# Mutating a minibinder against a POTRA domain-containing protein

The target is a POTRA domain-containing protein from Tenacibaculum sp. SG-28.

Target sequence: MRLFKNIGITTLLFLISSLLSAQEYNLKLSAKDNLDRQVLKSITHKNKFKTETALLLEFEKIEAILKRKGYFNYQYTTTKNRNTFTYKFTLQKKQT

Starting binder: SKKEILEALNKLEKAAVNVLLGGSGDGKEVTRNPADELSFEIIIAKTILRIIDTIRKLLEELDQ

Predicted starting complex, target first:
């Protein structure tokens, strides 16, 4: 009986430790210009990722969407703060 | 071993991320534009990330 209690407590602590050790990476898009922010907000994307790889692949999809919308000359700055990746955009003029 | 493969993938991921972010360290800003996608360094880094993603997915499926 005492052994089963210790195994249950140990298993629970292991599961809790695994959850607490899980890292989560955050993707943020921003822009100084209000119109640029509205364009970025129109793009549906994931914001939280289990790995940096998944975040960066999602960002590639966001870039593809911007190109489909006609933004081929955009610029962005990348800032990493801990697990948060922030991309600050200047979209430039839409090409016709 | 699987553990050694996963550790190697983590090291490759960090190297590829470092290339894409133009260096290391929190708070460091790097400016990018679509023309940077023609850089061989960036192309290779993105290709490495796709390979990492694929290998990780395959390893997860083998555990099922």
């Amino acid at each position: 009986m005492r052994l089963f209690k210790n195994i249950g407590i140990t298993t629970l602590l292991f599961l809790i430790s695994s959850l607490l050790s899980a890292q989560e990476y955050n993707l943020k898009l921003s822009a100084k210009d209000n119109l640029d922010r509205q364009v970025l907000k129109s793009i549906t994307h994931k914001n939280k990722f289990k790995t940096e790889t998944a975040l960066l692949l999602e960002f590639e999809k966001i870039e593809a969407i911007l190109k489909r919308k006609g933004y081929f000359n955009y610029q962005y700055t990348t800032t990493k703060n801990r697990n948060t990746f922030t991309y600050k955009f200047t979209l430039q003029k839409k090409q016709t | 071993s699987k553990k050694e493969i996963l550790e190697a993938l983590n090291k490759l991921e960090k190297a590829a991320v470092n290339v894409l972010l133009g260096g290391s360290g929190d708070g460091k800003e790097v400016t990018r534009n679509p023309a940077d996608e023609l850089s061989f360094e960036i192309i290779i880094a993105k290709t490495i990330l796709r390979i990492i993603d694929t290998i990780r997915k395959l390893l997860e499926e083998l555990d099922q």

All structures and binding outcomes here are computed predictions, not measurements.

## E13S

If E13S is applied to the starting binder, predicted binding falls sharply. In the binder's first helix, E13 rests against target E52 despite their like charges, and hydrogen-bonds to target T53 and the backbone of both residues. With serine, the binder cannot be placed reliably, perhaps because the shorter side chain cannot reach these partners. The starting design remains the incumbent, the best so far.

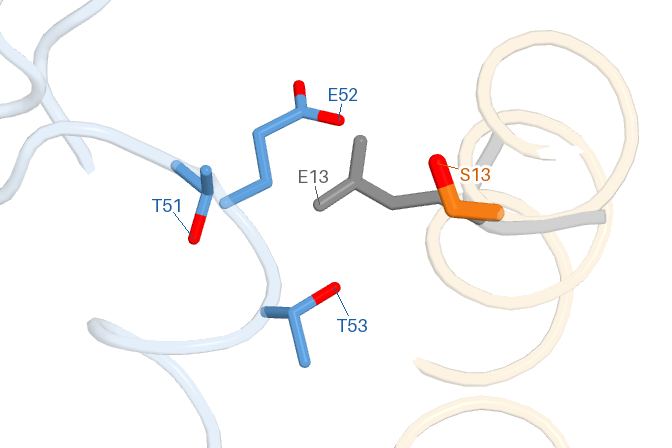
E13S beside target T51, E52 and T53, with the old side chain gray, the new one orange and target residues blue. In every panel, a dashed line is a polar contact in that particular model; the description keeps to bonds found in a majority of the models.

## K11V+N33T

In this model, K11V+N33T appears to leave the binder better at binding the target. Position 11, in the first helix, makes no consistent contact before or after. Loop residue N33 only grazes target Y74 and Q75, whereas threonine settles against Q75. That packing may explain the gain, although neither mutation is tested alone. Both are carried forward.

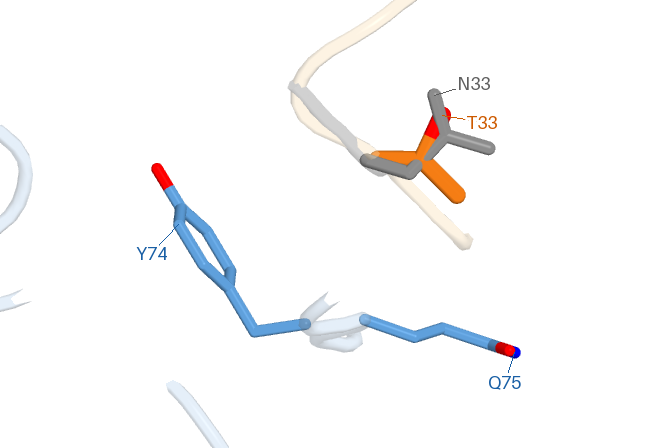
N33T beside target Y74 and Q75.

## R56I

R56I on the binder: predicted binding is far below the incumbent's. In the third helix, R56 brushes target T51 and T53. Isoleucine makes no lasting contact, and binder D26 loses its hydrogen bond to the backbone of target R82. Arginine's charge may suit the acidic target helix, but these modest contact changes do not fully explain the loss.

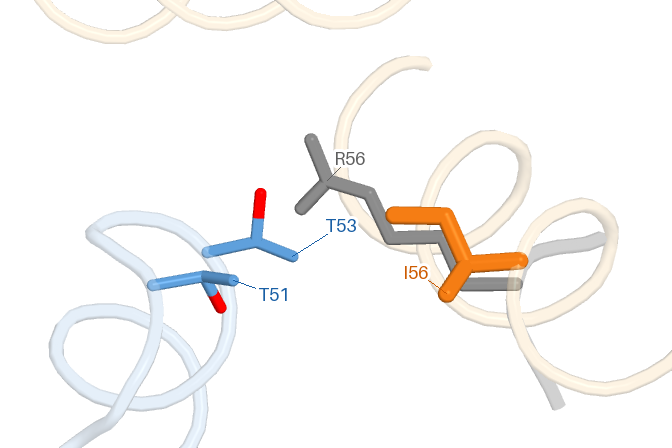
R56I beside target T51 and T53.

## E29A+P34K

With E29A+P34K, the modelled interaction is reinforced. Loop position 29 touches the target strand lightly with either residue. In the second helix, P34 lies against target Y74, while lysine skims target F72, N73 and Y74. Elsewhere, binder T31 gains a hydrogen bond to target T77 and binder K46 gains packing against target E60, though binder V17 loses its packing against target L56. The benefit may come from a small adjustment across the interface. Both mutations join the incumbent.

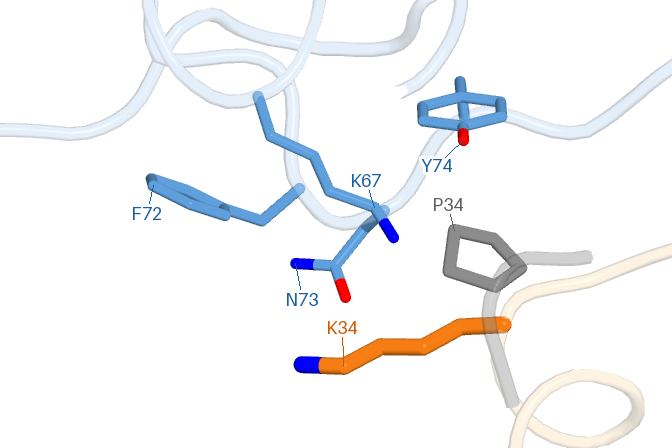
P34K beside target K67, F72, N73 and Y74.

## R50Y+R56F

If R50Y+R56F is applied, binding is expected to drop steeply. Binder R50 forms a salt bridge from the third helix to target E60, and binder R56 lies near target T51 and T53. The variant has no dependable bound arrangement. Removing two positive charges opposite an acidic helix is a plausible cause.

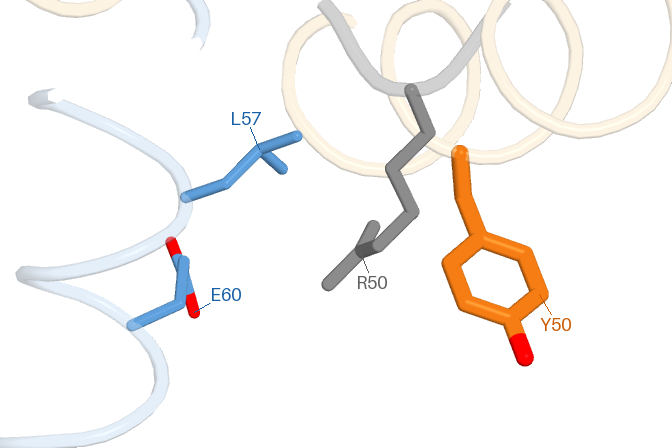
R50Y beside target L57 and E60.

## E13S+V30S

In this model, E13S+V30S appears to make binding much worse. Binder E13 hydrogen-bonds to target T53, while V30, in the binder's strand, pairs backbone to backbone with target T78. The new complex is too uncertain to interpret. Since E13S was already damaging alone, the effect of V30S is unknown.

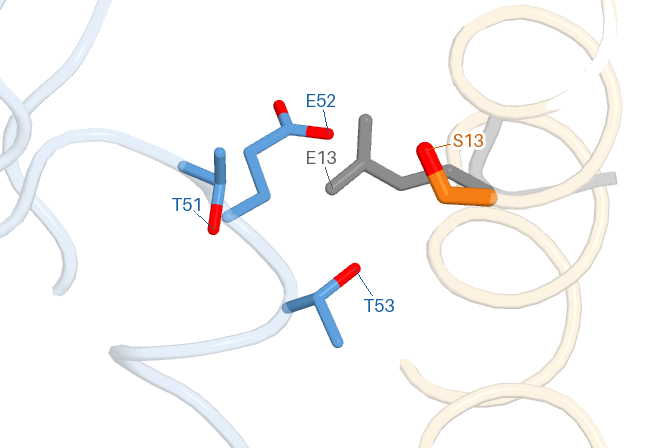
E13S beside target T51, E52 and T53.

## D53E

D53E on the binder: predicted binding is down against the incumbent. Both aspartate and glutamate rest against target L57 from the third helix. The charge is retained and the side chain grows by one methylene group, which may fit less comfortably, but the contacts reveal no cause.

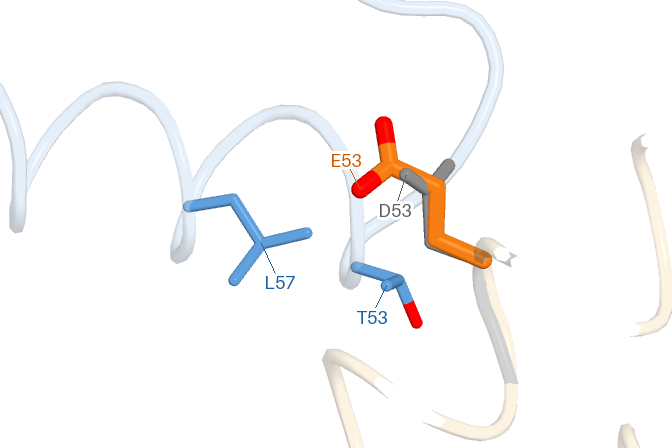
D53E beside target T53 and L57.

## V30I+R50N

Owing to V30I+R50N, the computed interaction is undermined. Isoleucine keeps the strand's backbone bond to target T78, but asparagine replaces the salt bridge to target E60 with glancing contacts to target L57 and E60. Packing is also lost between binder V17 and target F85, and between binder D26 and target N81. The missing charge pair is a likely contributor, though the mutations are not separated.

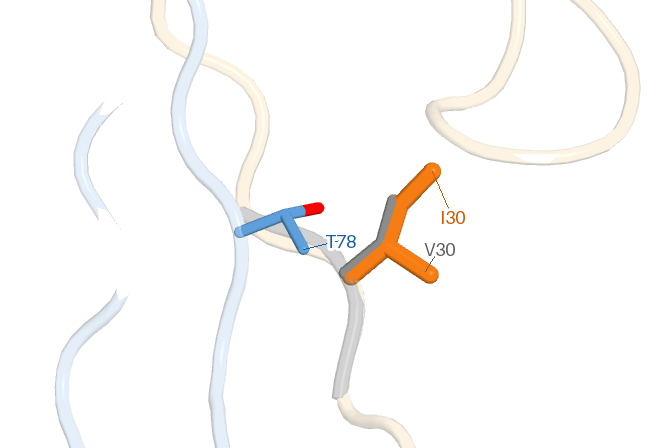
V30I beside target T78.

## E13N+L20N

If E13N+L20N is introduced, predicted binding goes far down, and no reliable complex emerges. Asparagine is shorter than binder E13 and uncharged, so it may not reproduce the hydrogen bonds to target T53. Binder L20, also in the first helix, only grazes target L56, but a polar replacement could disturb the binder's own packing.

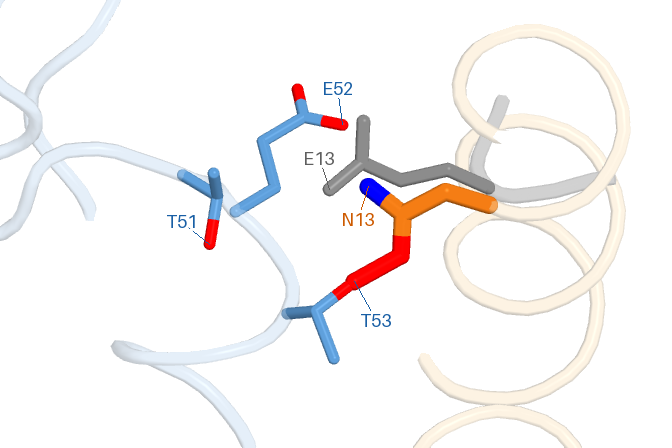
E13N beside target T51, E52 and T53.

## T31N

In this model, T31N appears to leave binding no better or worse. The strand residue exchanges its hydrogen bond to target T77 for light contact with target Y76 and T77. That bond therefore seems dispensable. With no clear gain, the incumbent keeps threonine.

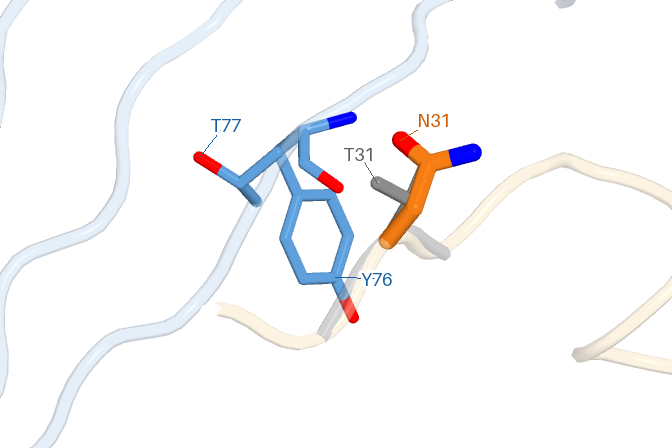
T31N beside target Y76 and T77.

## R50Y+D53E

R50Y+D53E on the binder: computed binding is sharply down. Tyrosine gives up the salt bridge to target E60 and leans on target L57, which binder position 53 still contacts. Binder K46 gains a salt bridge to target E60, and binder V17 and L49 gain packing against target L56 and L57, respectively. These additions apparently fail to compensate for losing the arginine and adding the already unfavorable D53E.

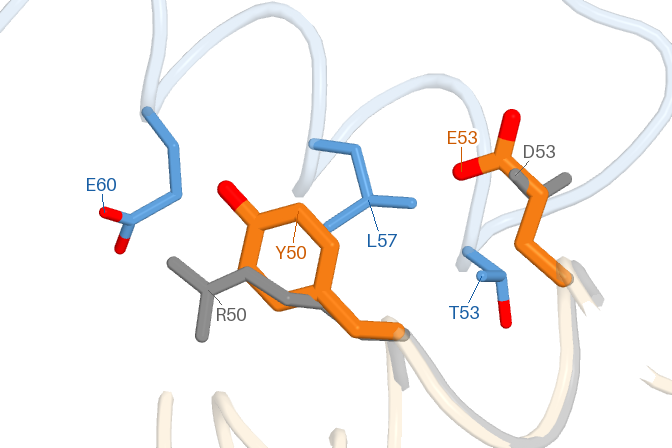
R50Y+D53E beside target T53, L57 and E60.

## T31D+L49Q

With T31D+L49Q, the predicted interaction is severely undermined. Binder T31 hydrogen-bonds to target T77, and L49, in the third helix, sits against target T53 and L56. The variant's placement is uncertain. Polar glutamine may suit that largely nonpolar patch poorly, although the new negative charge on the binder's strand could also matter.

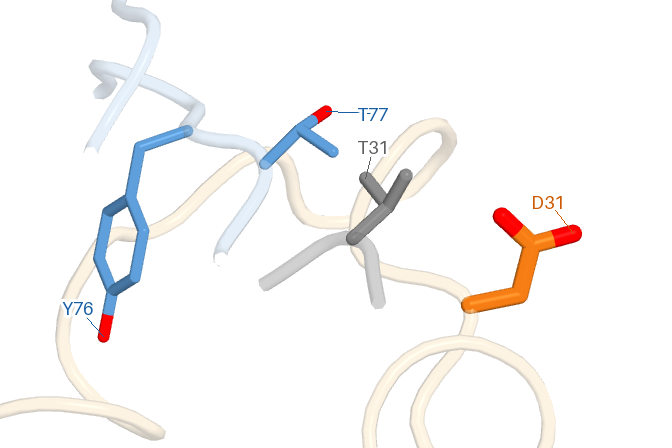
T31D beside target Y76 and T77, with the variant laid onto the incumbent's pose.

## V30N

If V30N is applied, binding is predicted to fall greatly. The backbone hydrogen bond to target T78 survives, so the contacts do not explain the result. Valine's branched, nonpolar side chain favors strands much more than asparagine does, which suggests that it helps hold this segment in shape.

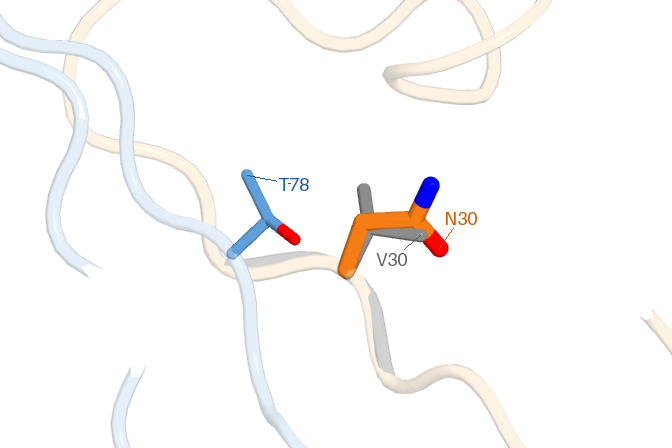
V30N beside target T78.

## K28L+R56K

In this model, K28L+R56K appears to leave a far weaker binder, with no trustworthy docking position. Beforehand, loop residue K28 merely brushes target T78 and T79, as binder R56 does target T51 and T53. Keeping the positive charge at position 56 is not enough here, but either mutation could be responsible.

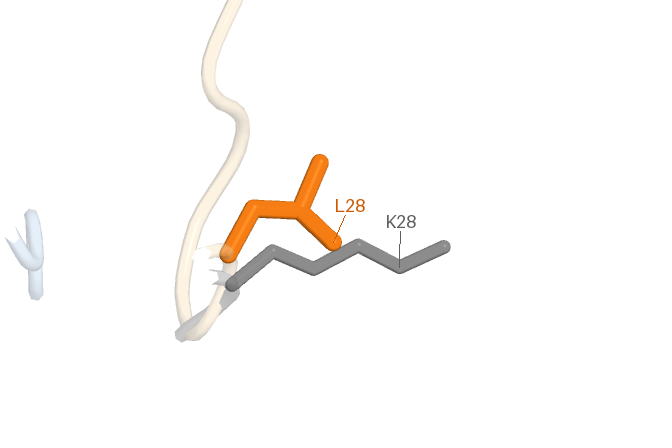
K28L, with no target residue close enough to be drawn.

## D26W

D26W on the binder: expected binding is far below the incumbent's. From its loop, D26 forms a salt bridge with target K80, rests against target N81 and hydrogen-bonds to the backbone of target R82. Tryptophan yields no convincing complex, probably because a bulky neutral ring cannot replace a small carboxylate at this polar site.

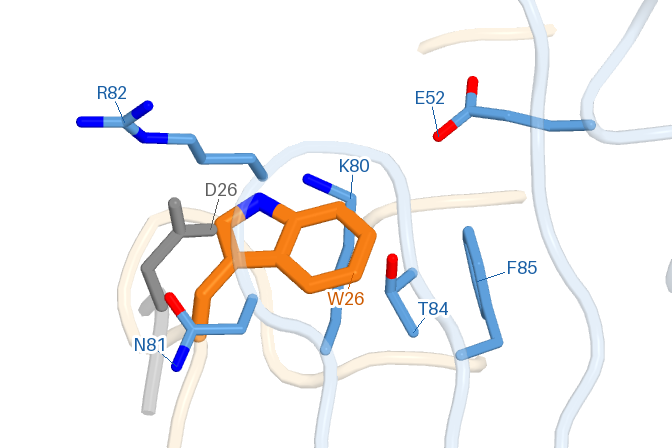
D26W laid onto the incumbent's pose, beside target E52, K80, N81, R82, T84 and F85.

## L49V+R50F

Because of L49V+R50F, the modelled interaction is greatly weakened. Valine retains contact with target T53 and L56 and adds L57, while phenylalanine loses the salt bridge to target E60 and only skims L57. New hydrogen bonds link binder V30 and E37 to target T78 and Y74, respectively, and binder I52 meets target T53. Again, added contacts do not rescue a variant lacking R50, though L49V may share the blame.

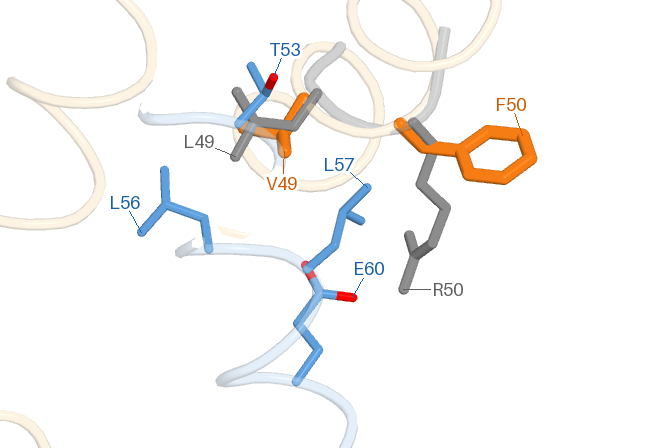
L49V+R50F beside target T53, L56, L57 and E60.

## A29Q

If A29Q is applied, predicted binding stays about level. Alanine lightly touches target T77, T78 and T79, whereas the longer glutamine lies against T77. Binder V17 also regains its packing against target L56. These contacts seem to bring little net benefit, and alanine stays.

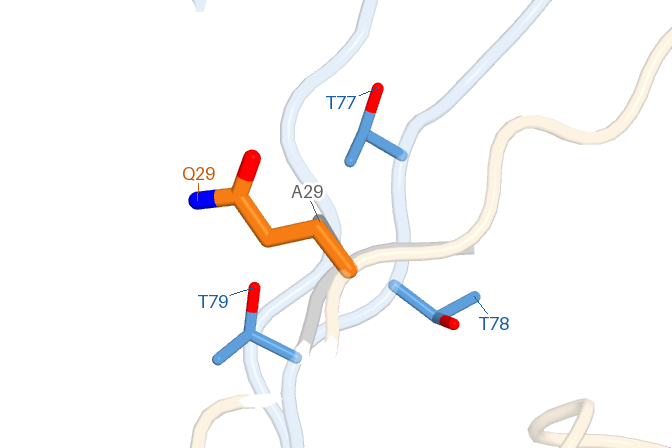
A29Q beside target T77, T78 and T79.

## L21M

In this model, L21M appears to improve binding. Leucine, in the first helix, nestles against target T78, K80 and F85. Methionine keeps the T78 and F85 contacts, and binder V30 gains another hydrogen bond to target T78. The flexible, unbranched side chain may let the neighboring strands fit together better. L21M is carried forward.

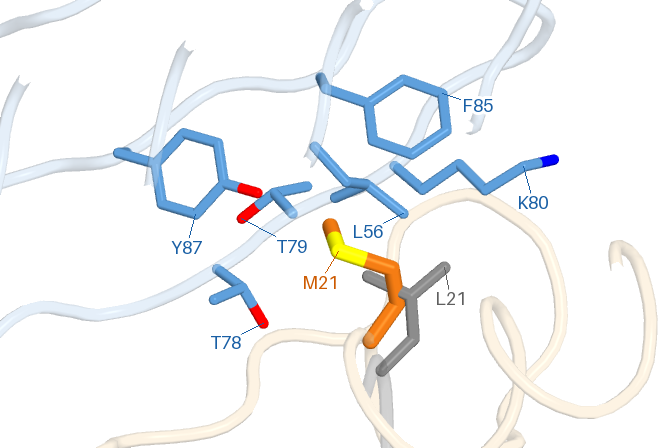
L21M beside target L56, T78, T79, K80, F85 and Y87.

## A29E+E60D

With binder mutations A29E+E60D, the predicted interaction is essentially undisturbed. Glutamate at position 29 lies against target T77, as glutamine did, while binder V30 loses its extra bond to target T78. Binder position 60, in the third helix, has no persistent contact with either side chain. The small changes may offset each other, and the incumbent stands.

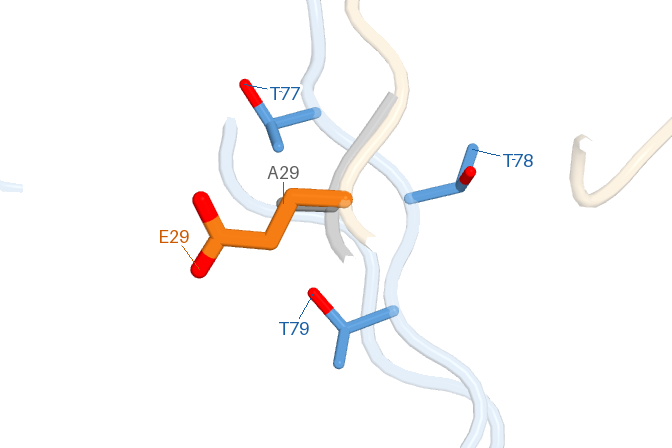
A29E beside target T77, T78 and T79.

## K11V+L21M+E29A+N33T+P34K

The best design carries these five mutations. It is predicted to bind far better than the start, and its interface is modelled with confidence.

Final binder: SKKEILEALNVLEKAAVNVLMGGSGDGKAVTRTKADELSFEIIIAKTILRIIDTIRKLLEELDQ

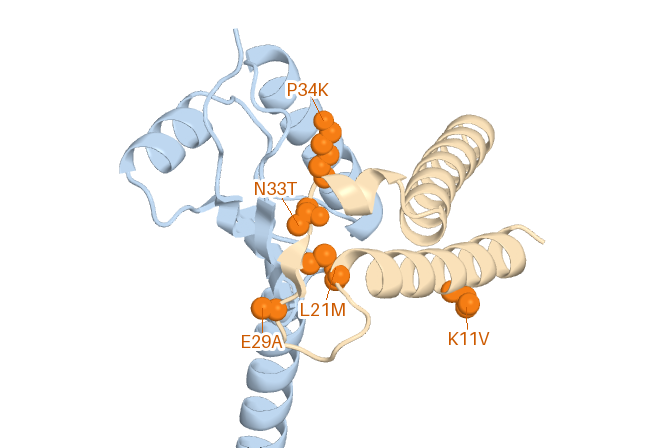
The final complex, with the target pale blue, the binder pale orange and side chains that differ from the start as orange spheres.

## What the predictions favor

Along the target's strand, the predictions favor backbone pairing of binder G27, V30 and R32 with target K80, T78 and Y76, respectively. Valine is preferred at binder position 30, and a small acid at 26 suits the target's K80 to R82 segment. Nonpolar binder V17 and M21 cover target F85, with methionine preferred to leucine. Binder T33 and K34 are supported only as members of paired mutations, while position 29 accepts alanine, glutamine or glutamate, and position 31 tolerates asparagine.

Along the target's helix, the predictions favor binder E13 for hydrogen bonding to target T53, nonpolar L49 against target T53 and L56, and aspartate over glutamate at binder position 53. Complementary charges pair binder K14, K46, R50 and E37 with target E52, E63, E60 and K67, respectively, although only R50 was varied.

The binder changes to avoid are shortening E13, putting bulk at 26, placing asparagine at 30, and replacing R50 or R56. Every variant lacking either arginine is predicted to bind worse, even though R56 makes little direct contact.